Student: The target is a type II toxin-antitoxin RelE family toxin from Acetobacter, possibly just one domain of it: MNLEKTYTLSFLDISAREFNKLDSQIKLQFLAKLEEILKDPYNAPRLRGGLKNCFKIKLRSAGYRLVYKVNETEIEVLVVAVGKRNNDDIYNTAKKRI

The starting minibinder has 90 residues: QKISFLEMLDEVGDDIEALEGMSPSEQAKFAKLAKLLKEAEKIEDEEVRKKEESKITAALQRSYIRLLKNYLKSQGYDFDSDDDDDDDDE

Predicted starting complex, target first:
């Protein structure tokens, strides 16, 4: 466990726009979960298929998901996609971006 | 193109207004980290400079996110836990 190691947080231009469209409450809820993720980004559900080194964050009551990729070389968590669980195949969207 | 979370801070401007009530000790911590980042930018060795900037940037991001989380708790928001083992395997 790397309690002293903290990852930086980055976004793609398109995922930044998706994140910025969220209501402030949803943004803050994601940021709160990301606070814990940045200490240990492997402690989240890992995605498979063409989503190598990718993980997800769910906001169950809000119905949103966020997909991020870990770059261990840069010690970076890169947000790849943000969207509603019900309306999108966010995983196929993320796959096109990576 | 990638954009760091710190570069996005004006895109979370509503949340910055919530942080204006920071205590003097929290403000001093942010000012100290910002000063350290400015000093790190002067490091001549690119590899050393990038490593120092990344470490300080991560500390700034962590401190900012922690303050936002604490502010949300003070406003009565709950943070959901994701214990669902249902795997959206793609």
């Amino acid at each position: 466990m790397n309690l002293e190691k903290t990852y930086t947080l980055s976004f793609l231009d398109i995922s930044a726009r998706e994140f910025n469209k969220l209501d402030s409450q949803i943004k803050l809820q994601f940021l709160a979960k990301l606070e814990e993720i940045l200490k240990d980004p492997y402690n989240a559900p890992r995605l498979r298929g063409g989503l190598k080194n990718c993980f997800k964050i769910k906001l169950r009551s809000a119905g949103y998901r966020l997909v991020y990729k870990v770059n261990e070389t840069e010690i970076e968590v890169l947000v790849v996609a943000v969207g509603k669980r019900n309306n999108d195949d966010i995983y196929n969207t993320a796959k096109k971006r990576i | 193109q990638k954009i760091s979370f710190l570069e996005m801070l004006d895109e979370v401007g509503d949340d910055i207004e919530a942080l204006e009530g920071m205590s003097p000790s929290e403000q001093a911590k942010f000012a100290k980290l910002a000063k350290l980042l400015k000093e790190a930018e002067k490091i001549e060795d690119e590899e050393v400079r990038k490593k120092e900037e990344s470490k300080i940037t991560a500390a700034l991001q962590r401190s900012y996110i922690r303050l936002l989380k604490n502010y949300l708790k003070s406003q009565g928001y709950d943070f959901d836990s994701d214990d669902d083992d249902d795997d959206d395997d793609e």

Where do they meet?

Tutor: Every structure and binding effect here is a computational prediction, with no experimental measurement behind it. Binder Q1, I3 and F5 form backbone hydrogen bonds with target D13, F11 and L9, along an exposed strand. On the binder's fourth helix, Q61 hydrogen-bonds to target L9, while I65, L68, K69 and L72 cover a target helix bearing L28, L31, A32 and E35. The binder's acidic tail reaches target R65.

Student: What do the binder mutations D88->E and E90->N do in that tail?

Tutor: The prediction is essentially unchanged. Position 88 loses its salt bridge to target R65, but binder D87 takes over, and N90 settles against target L47. Neighbouring acids seem able to substitute for each other. The starting design remains the baseline.

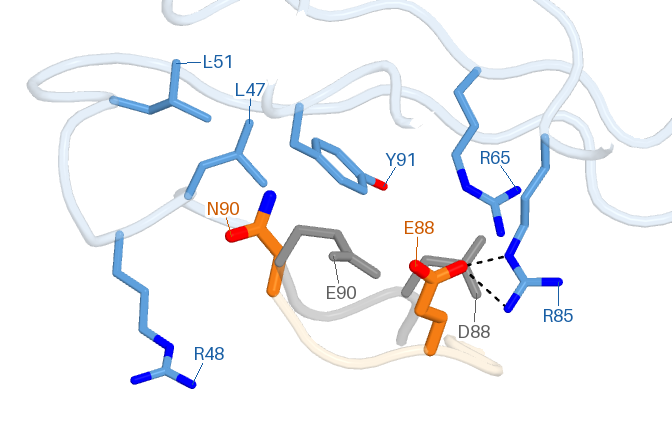
D88->E and E90->N near target L47, R65 and Y91, with the old binder overlaid on the new pose, old side chains gray, new ones orange and target residues blue. In every panel, a dashed line is a polar contact in that particular model; the description keeps to bonds found in a majority of the models.

Student: How about K2->H, F5->W and E11->Y?

Tutor: They are predicted to destabilize the complex severely, and the binder has no reliable placement. In the baseline, K2 pairs with target E76 and F5 lies against target L9 and L31, while E11 has no lasting contact. Larger rings might crowd the strand pairing, but no single mutation can be blamed.

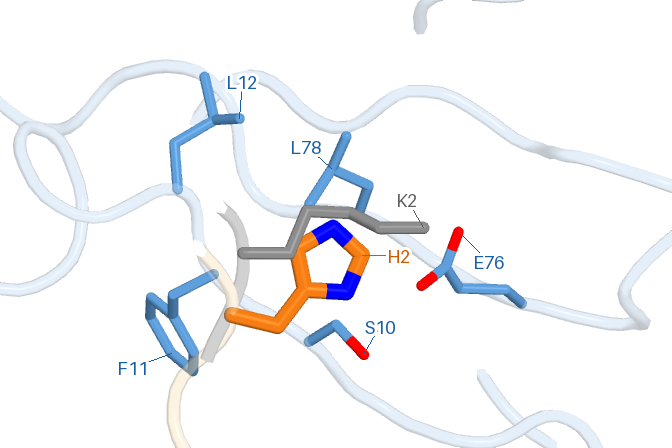
K2->H beside target E76 and L78.

Student: And K2->W with L72->V?

Tutor: This variant is far less likely to bind, by the model, and its position is uncertain. Tryptophan may be too bulky beside target E76 and L78, or valine too short to reach target L28 as leucine does.

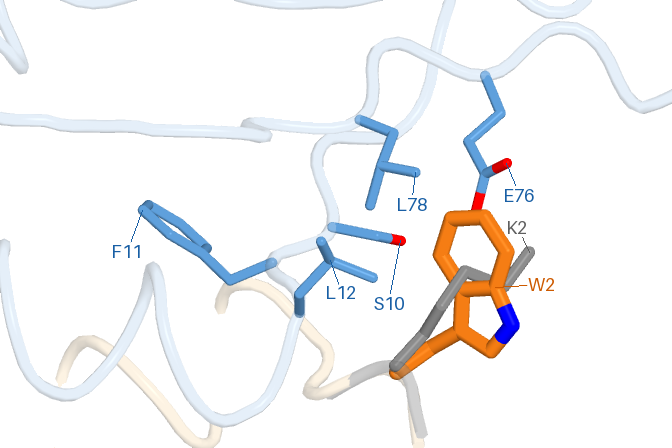
K2->W with target L12, E76 and L78.

Student: What if K2->I comes with I3->V?

Tutor: It comes out level in the prediction. I2 keeps the contact with target L78 without the salt bridge to E76, so that charge pair looks dispensable. V3 retains the backbone hydrogen bond to target F11, though its side chain now touches D13. The baseline stays.

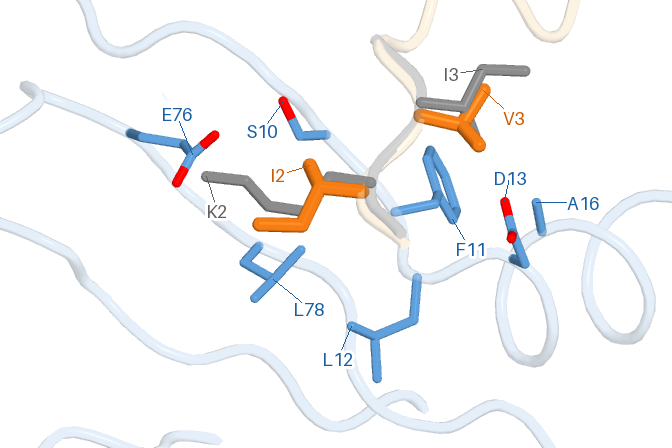
K2->I and I3->V among target F11, D13, E76 and L78.

Student: What happens with F79->P and S81->P?

Tutor: The predicted effect is positive, and this becomes the baseline. F79 has no lasting contact and S81 only grazes target K33, whereas P79 rests on target L28 and P81 on Q29. Binder D78 also gains a backbone hydrogen bond to target Q25. Proline restricts the backbone, so the pair may hold this loop in a shape that suits the target helix.

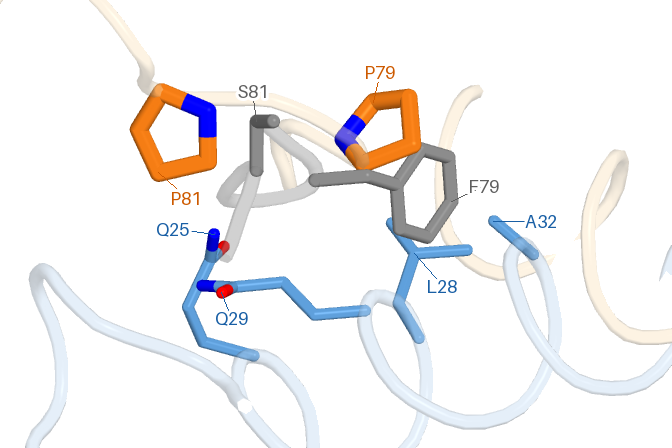
F79->P and S81->P near target Q25, L28 and Q29, with the old binder overlaid on the new pose.

Student: From there, K69->D and L72->M?

Tutor: That pair falls far behind in the prediction, with no dependable binding arrangement. K69 lies across target L28 and A32 and forms a salt bridge with E35. Aspartate would bring a like charge toward E35 and cover less nonpolar surface, though L72 changes too, at its contact with target L28.

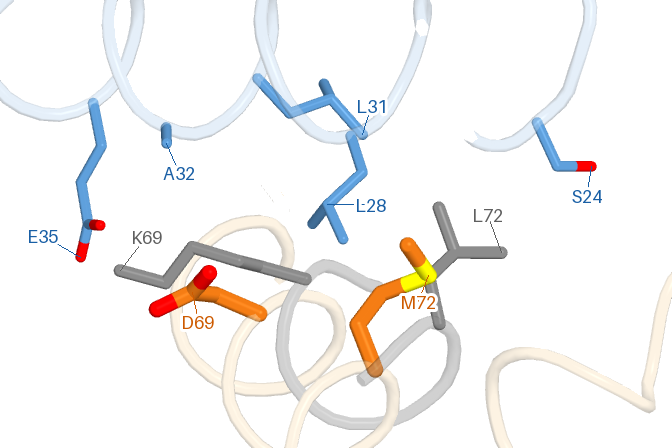
K69->D and L72->M by target L28, A32 and E35, with the variant overlaid on the earlier pose.

Student: What about L33->Q and I65->K?

Tutor: The predicted effect is strongly negative, and the model cannot settle on a placement. Binder L33 touches target M1, and I65 sits against target L31 and E35. Both lose hydrophobic character, and a charge beside L31 could be costly even with E35 nearby.

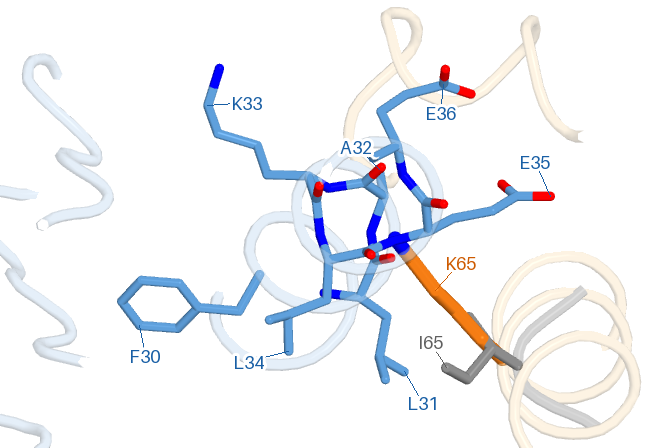
I65->K near target L31 and E35, with the variant overlaid on the earlier pose.

Student: How do R66->K, Y77->W and D85->A fare?

Tutor: They are predicted to destabilize the complex. K66 lacks the salt bridge that R66 makes with target E35, and W77 keeps target Q25 but loses S24. Position 85 has no stable contact either way. Arginine's longer reach may matter, as may tyrosine's fit.

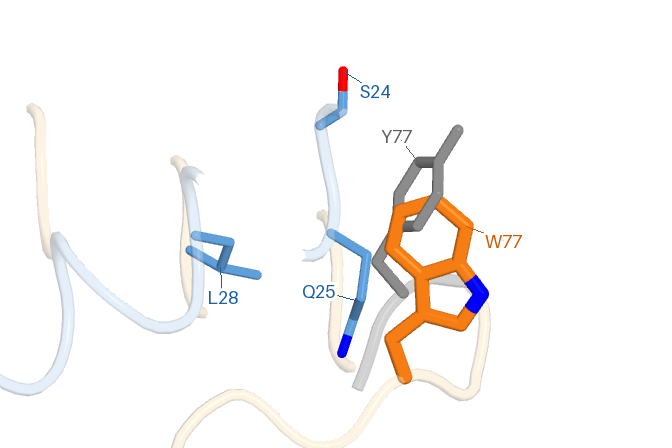
Y77->W beside target S24, Q25 and L28.

Student: Suppose we take F5->E, K32->L and K69->M.

Tutor: Predicted binding hardly moves, so the baseline holds. E5 loses phenylalanine's contacts with target L9, F11 and L31 and sits near the like charge of E76, while L32 only brushes target M1. M69 gives up the salt bridge but spreads over target L28, L31, A32 and E35. That nonpolar coverage may offset the losses.

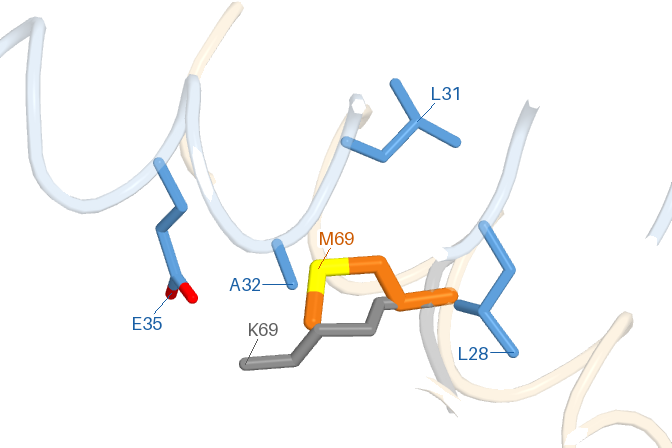
K69->M with target L28, L31, A32 and E35.

Student: And K69->R together with L72->E?

Tutor: This one comes out behind in the prediction. R69 keeps the salt bridge to target E35 but leaves L28, which E72 still touches. Binder L68 also loses target L31, and I3 shifts from target F11 to A16. A carboxylate is probably a poor partner for L28, although neither mutation is isolated.

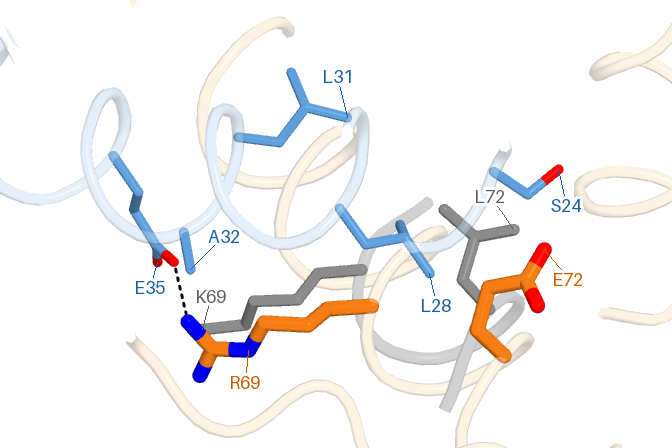
K69->R and L72->E facing target L28, A32 and E35.

Student: What do D85->E and E90->Q change?

Tutor: The predicted effect is neutral, and neither is kept. Both tail positions lack a persistent target contact before and after, so there is little to gain or lose.

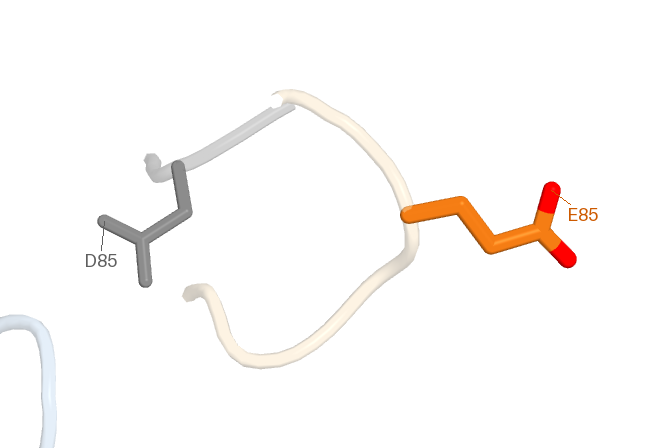
D85->E, with the old binder overlaid on the new pose and no target residue close enough to draw.

Student: What about D85->E with Q1->M and K2->Q?

Tutor: The variant is about as likely to bind as the baseline, by the model, and does not replace it. Binder M1 keeps the backbone hydrogen bond to target D13, which needs no particular side chain. Q2 trades the salt bridge with target E76 for a hydrogen bond and still touches L78. E85 stays free.

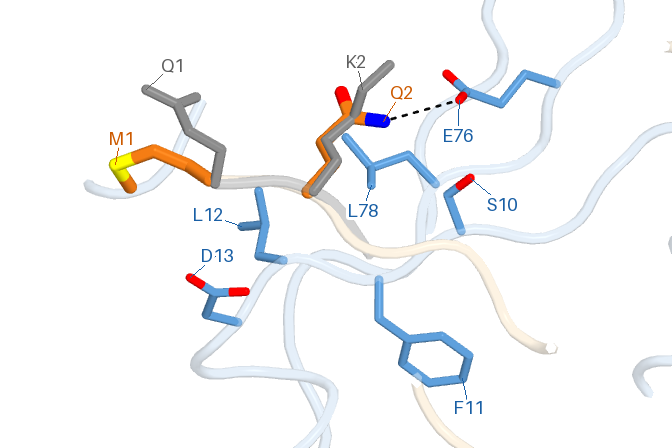
Q1->M and K2->Q near target D13, E76 and L78.

Student: How does the model treat S4->A, F5->H and L33->M?

Tutor: The predicted effect is negative. H5 loses the backbone hydrogen bond to target L9 and the surrounding nonpolar contacts. A4 and M33 lose touch with the target, and binder M8 leaves target N20. The strand pairing may loosen, but since F5->E appears in a neutral variant, losing phenylalanine is not a sufficient explanation.

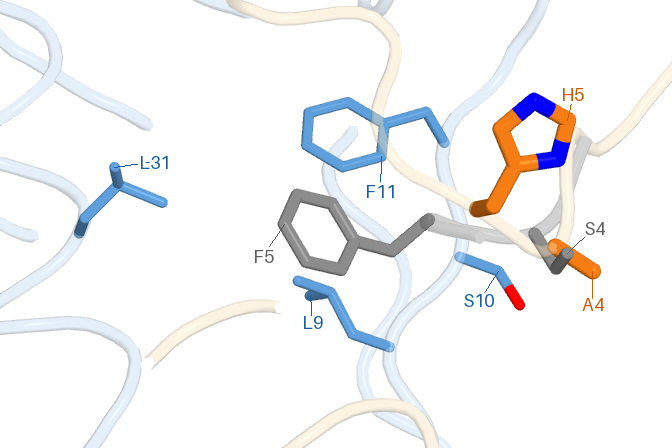
S4->A and F5->H alongside target L9, S10, F11 and L31.

Student: Then M8->L and P79->K?

Tutor: Binding becomes less likely, by the model. M8 reaches target F11, A16, F19 and N20, whereas branched L8 misses F19. K79 loses target L28, and the neighbouring contacts of binder D78 and P81 with target Q25 and Q29 vanish too. That fits the idea that proline organizes this loop.

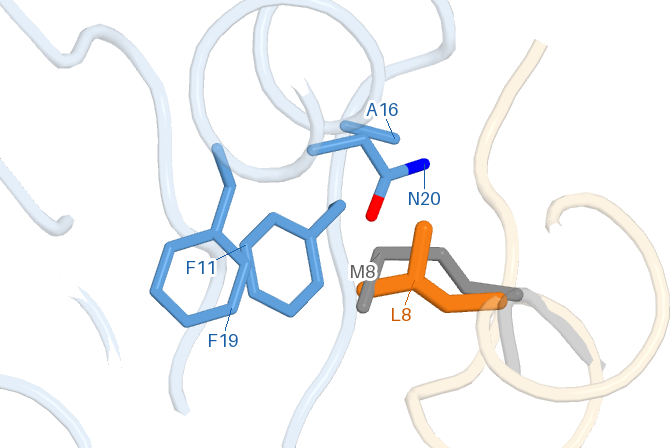
M8->L against target F11, A16, F19 and N20.

Student: And M8->I with Q61->K?

Tutor: They are predicted to destabilize the complex greatly, leaving no trustworthy placement. Isoleucine may lack methionine's reach toward target F19. Lysine would put a charge where Q61 nestles against target T8 and L9 and hydrogen-bonds to the L9 backbone. Either could be responsible.

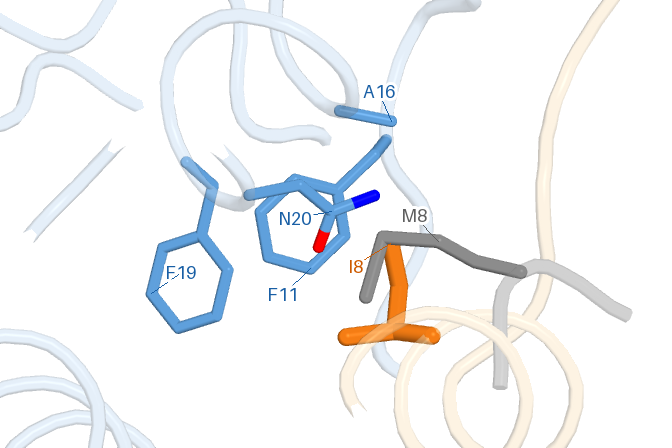
M8->I with target F11, A16, F19 and N20.

Student: What about the aromatic set Q1->Y, Q61->F and D85->W?

Tutor: It ends up behind in the prediction. Y1 keeps its backbone bond to target D13, F61 touches target L9, L31, L34 and E35, and W85 finds target I37, A44 and I57. But the hydrogen bond from position 61 to L9 is gone, the binder shifts, and its T57 and A58 leave target T8 and T6. The added hydrophobic contact apparently fails to repay that disruption.

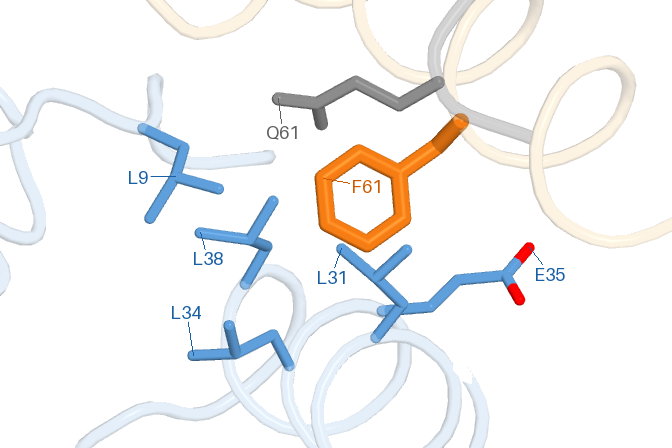
Q61->F near target L9, L31, L34 and E35, with the old binder overlaid on the new pose.

Student: How about S4->M, R62->Q and K69->F?

Tutor: There is no clear predicted change, and the baseline stands. M4 only skims target L9 and S10, as serine does, and Q62 touches target T6 without arginine's hydrogen bond. F69 covers target L28 and A32 with no salt bridge, again suggesting that nonpolar contact can serve here. Elsewhere, binder D83 gains target R60 while M8 loses target F19 and N20.

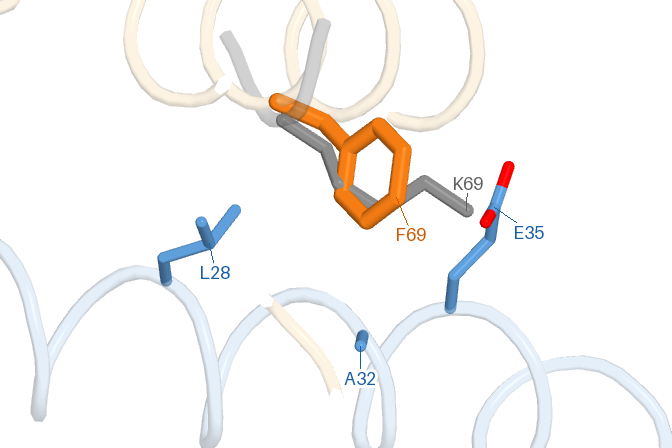
K69->F beside target L28, A32 and E35.

Student: What follows from I3->V, Q61->H and D80->G?

Tutor: The variant comes out ahead in the prediction and becomes the baseline. V3 preserves the contacts with target F11, and H61 those with target T8 and L9, including the hydrogen bond. G80 has no lasting contact, like D80, but may let the tail turn, since binder D83 gains a salt bridge with target R60. Binder F5 and P81 lose target F11 and Q29, so the contacts do not fully explain the gain.

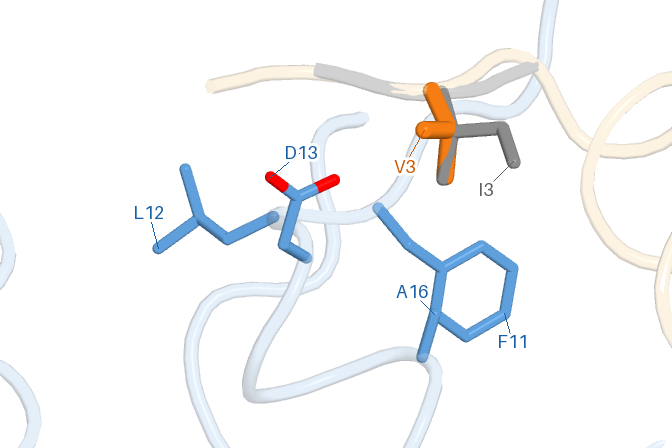
I3->V next to target F11, D13 and A16.

Student: And Q1->S with R62->I?

Tutor: These are predicted to stabilize the complex, and both are kept. S1 adds a further hydrogen bond to target D13 while retaining the backbone one. R62 touches target T6 and K39, uncomfortably close to the lysine's positive charge, whereas I62 keeps both contacts and adds E35 and L38. A hydrophobic side chain plausibly suits this spot better, though binder R66 now lies near K39 and the two mutations are not separated.

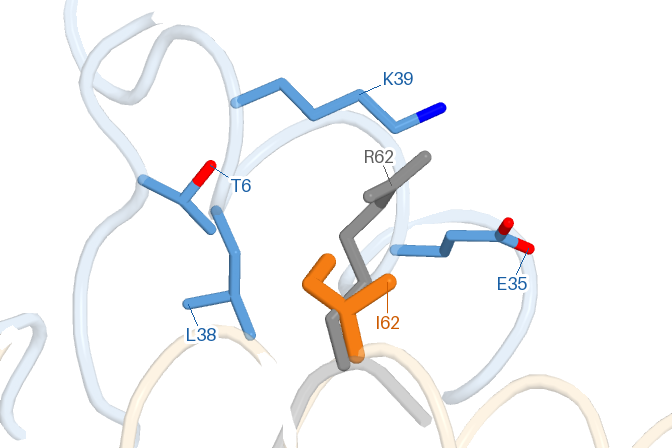
R62->I among target T6, E35, L38 and K39.

Student: Which design is best overall?

Tutor: That one, carrying Q1->S, I3->V, Q61->H, R62->I, F79->P, D80->G and S81->P. It is far ahead of the start in the prediction, with a confidently modelled interface. Its sequence is: SKVSFLEMLDEVGDDIEALEGMSPSEQAKFAKLAKLLKEAEKIEDEEVRKKEESKITAALHISYIRLLKNYLKSQGYDPGPDDDDDDDDE

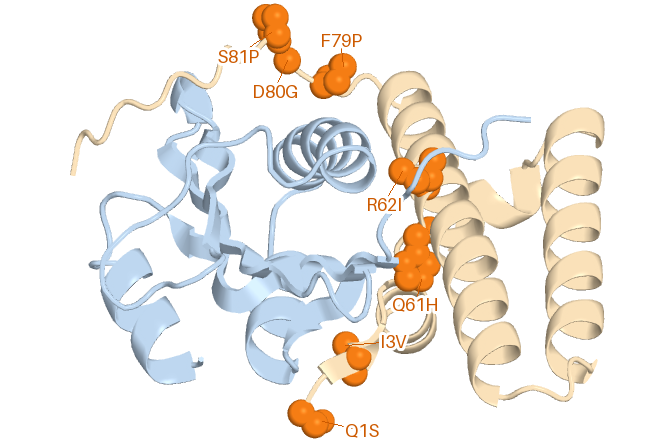
The whole final complex, with the target pale blue, the binder pale orange and side chains that differ from the start as orange spheres.

Student: So what does this target want from a binder?

Tutor: The predictions favor backbone pairing from binder positions 1, 3 and 5 to target D13, F11 and L9, with a small hydrogen-bonding side chain at 1 and flexible methionine at 8. Position 61 seems to need a neutral side chain that hydrogen-bonds to target L9.

Along the target helix, they favor hydrophobic residues at binder 62, 65, 68 and 72, and arginine at 66 for target E35. Position 69 accepts lysine, methionine or phenylalanine, all able to cover target L28 and A32. Beyond that, they favor tyrosine at 77, prolines at 79 and 81, and an acidic tail that can reach target R60 and R65.

They argue against large rings at 2, branching at 8, lysine or phenylalanine at 61, a charge at 65 or 72, and an acid at 69. Every variant combines mutations, so each of these preferences is an inference.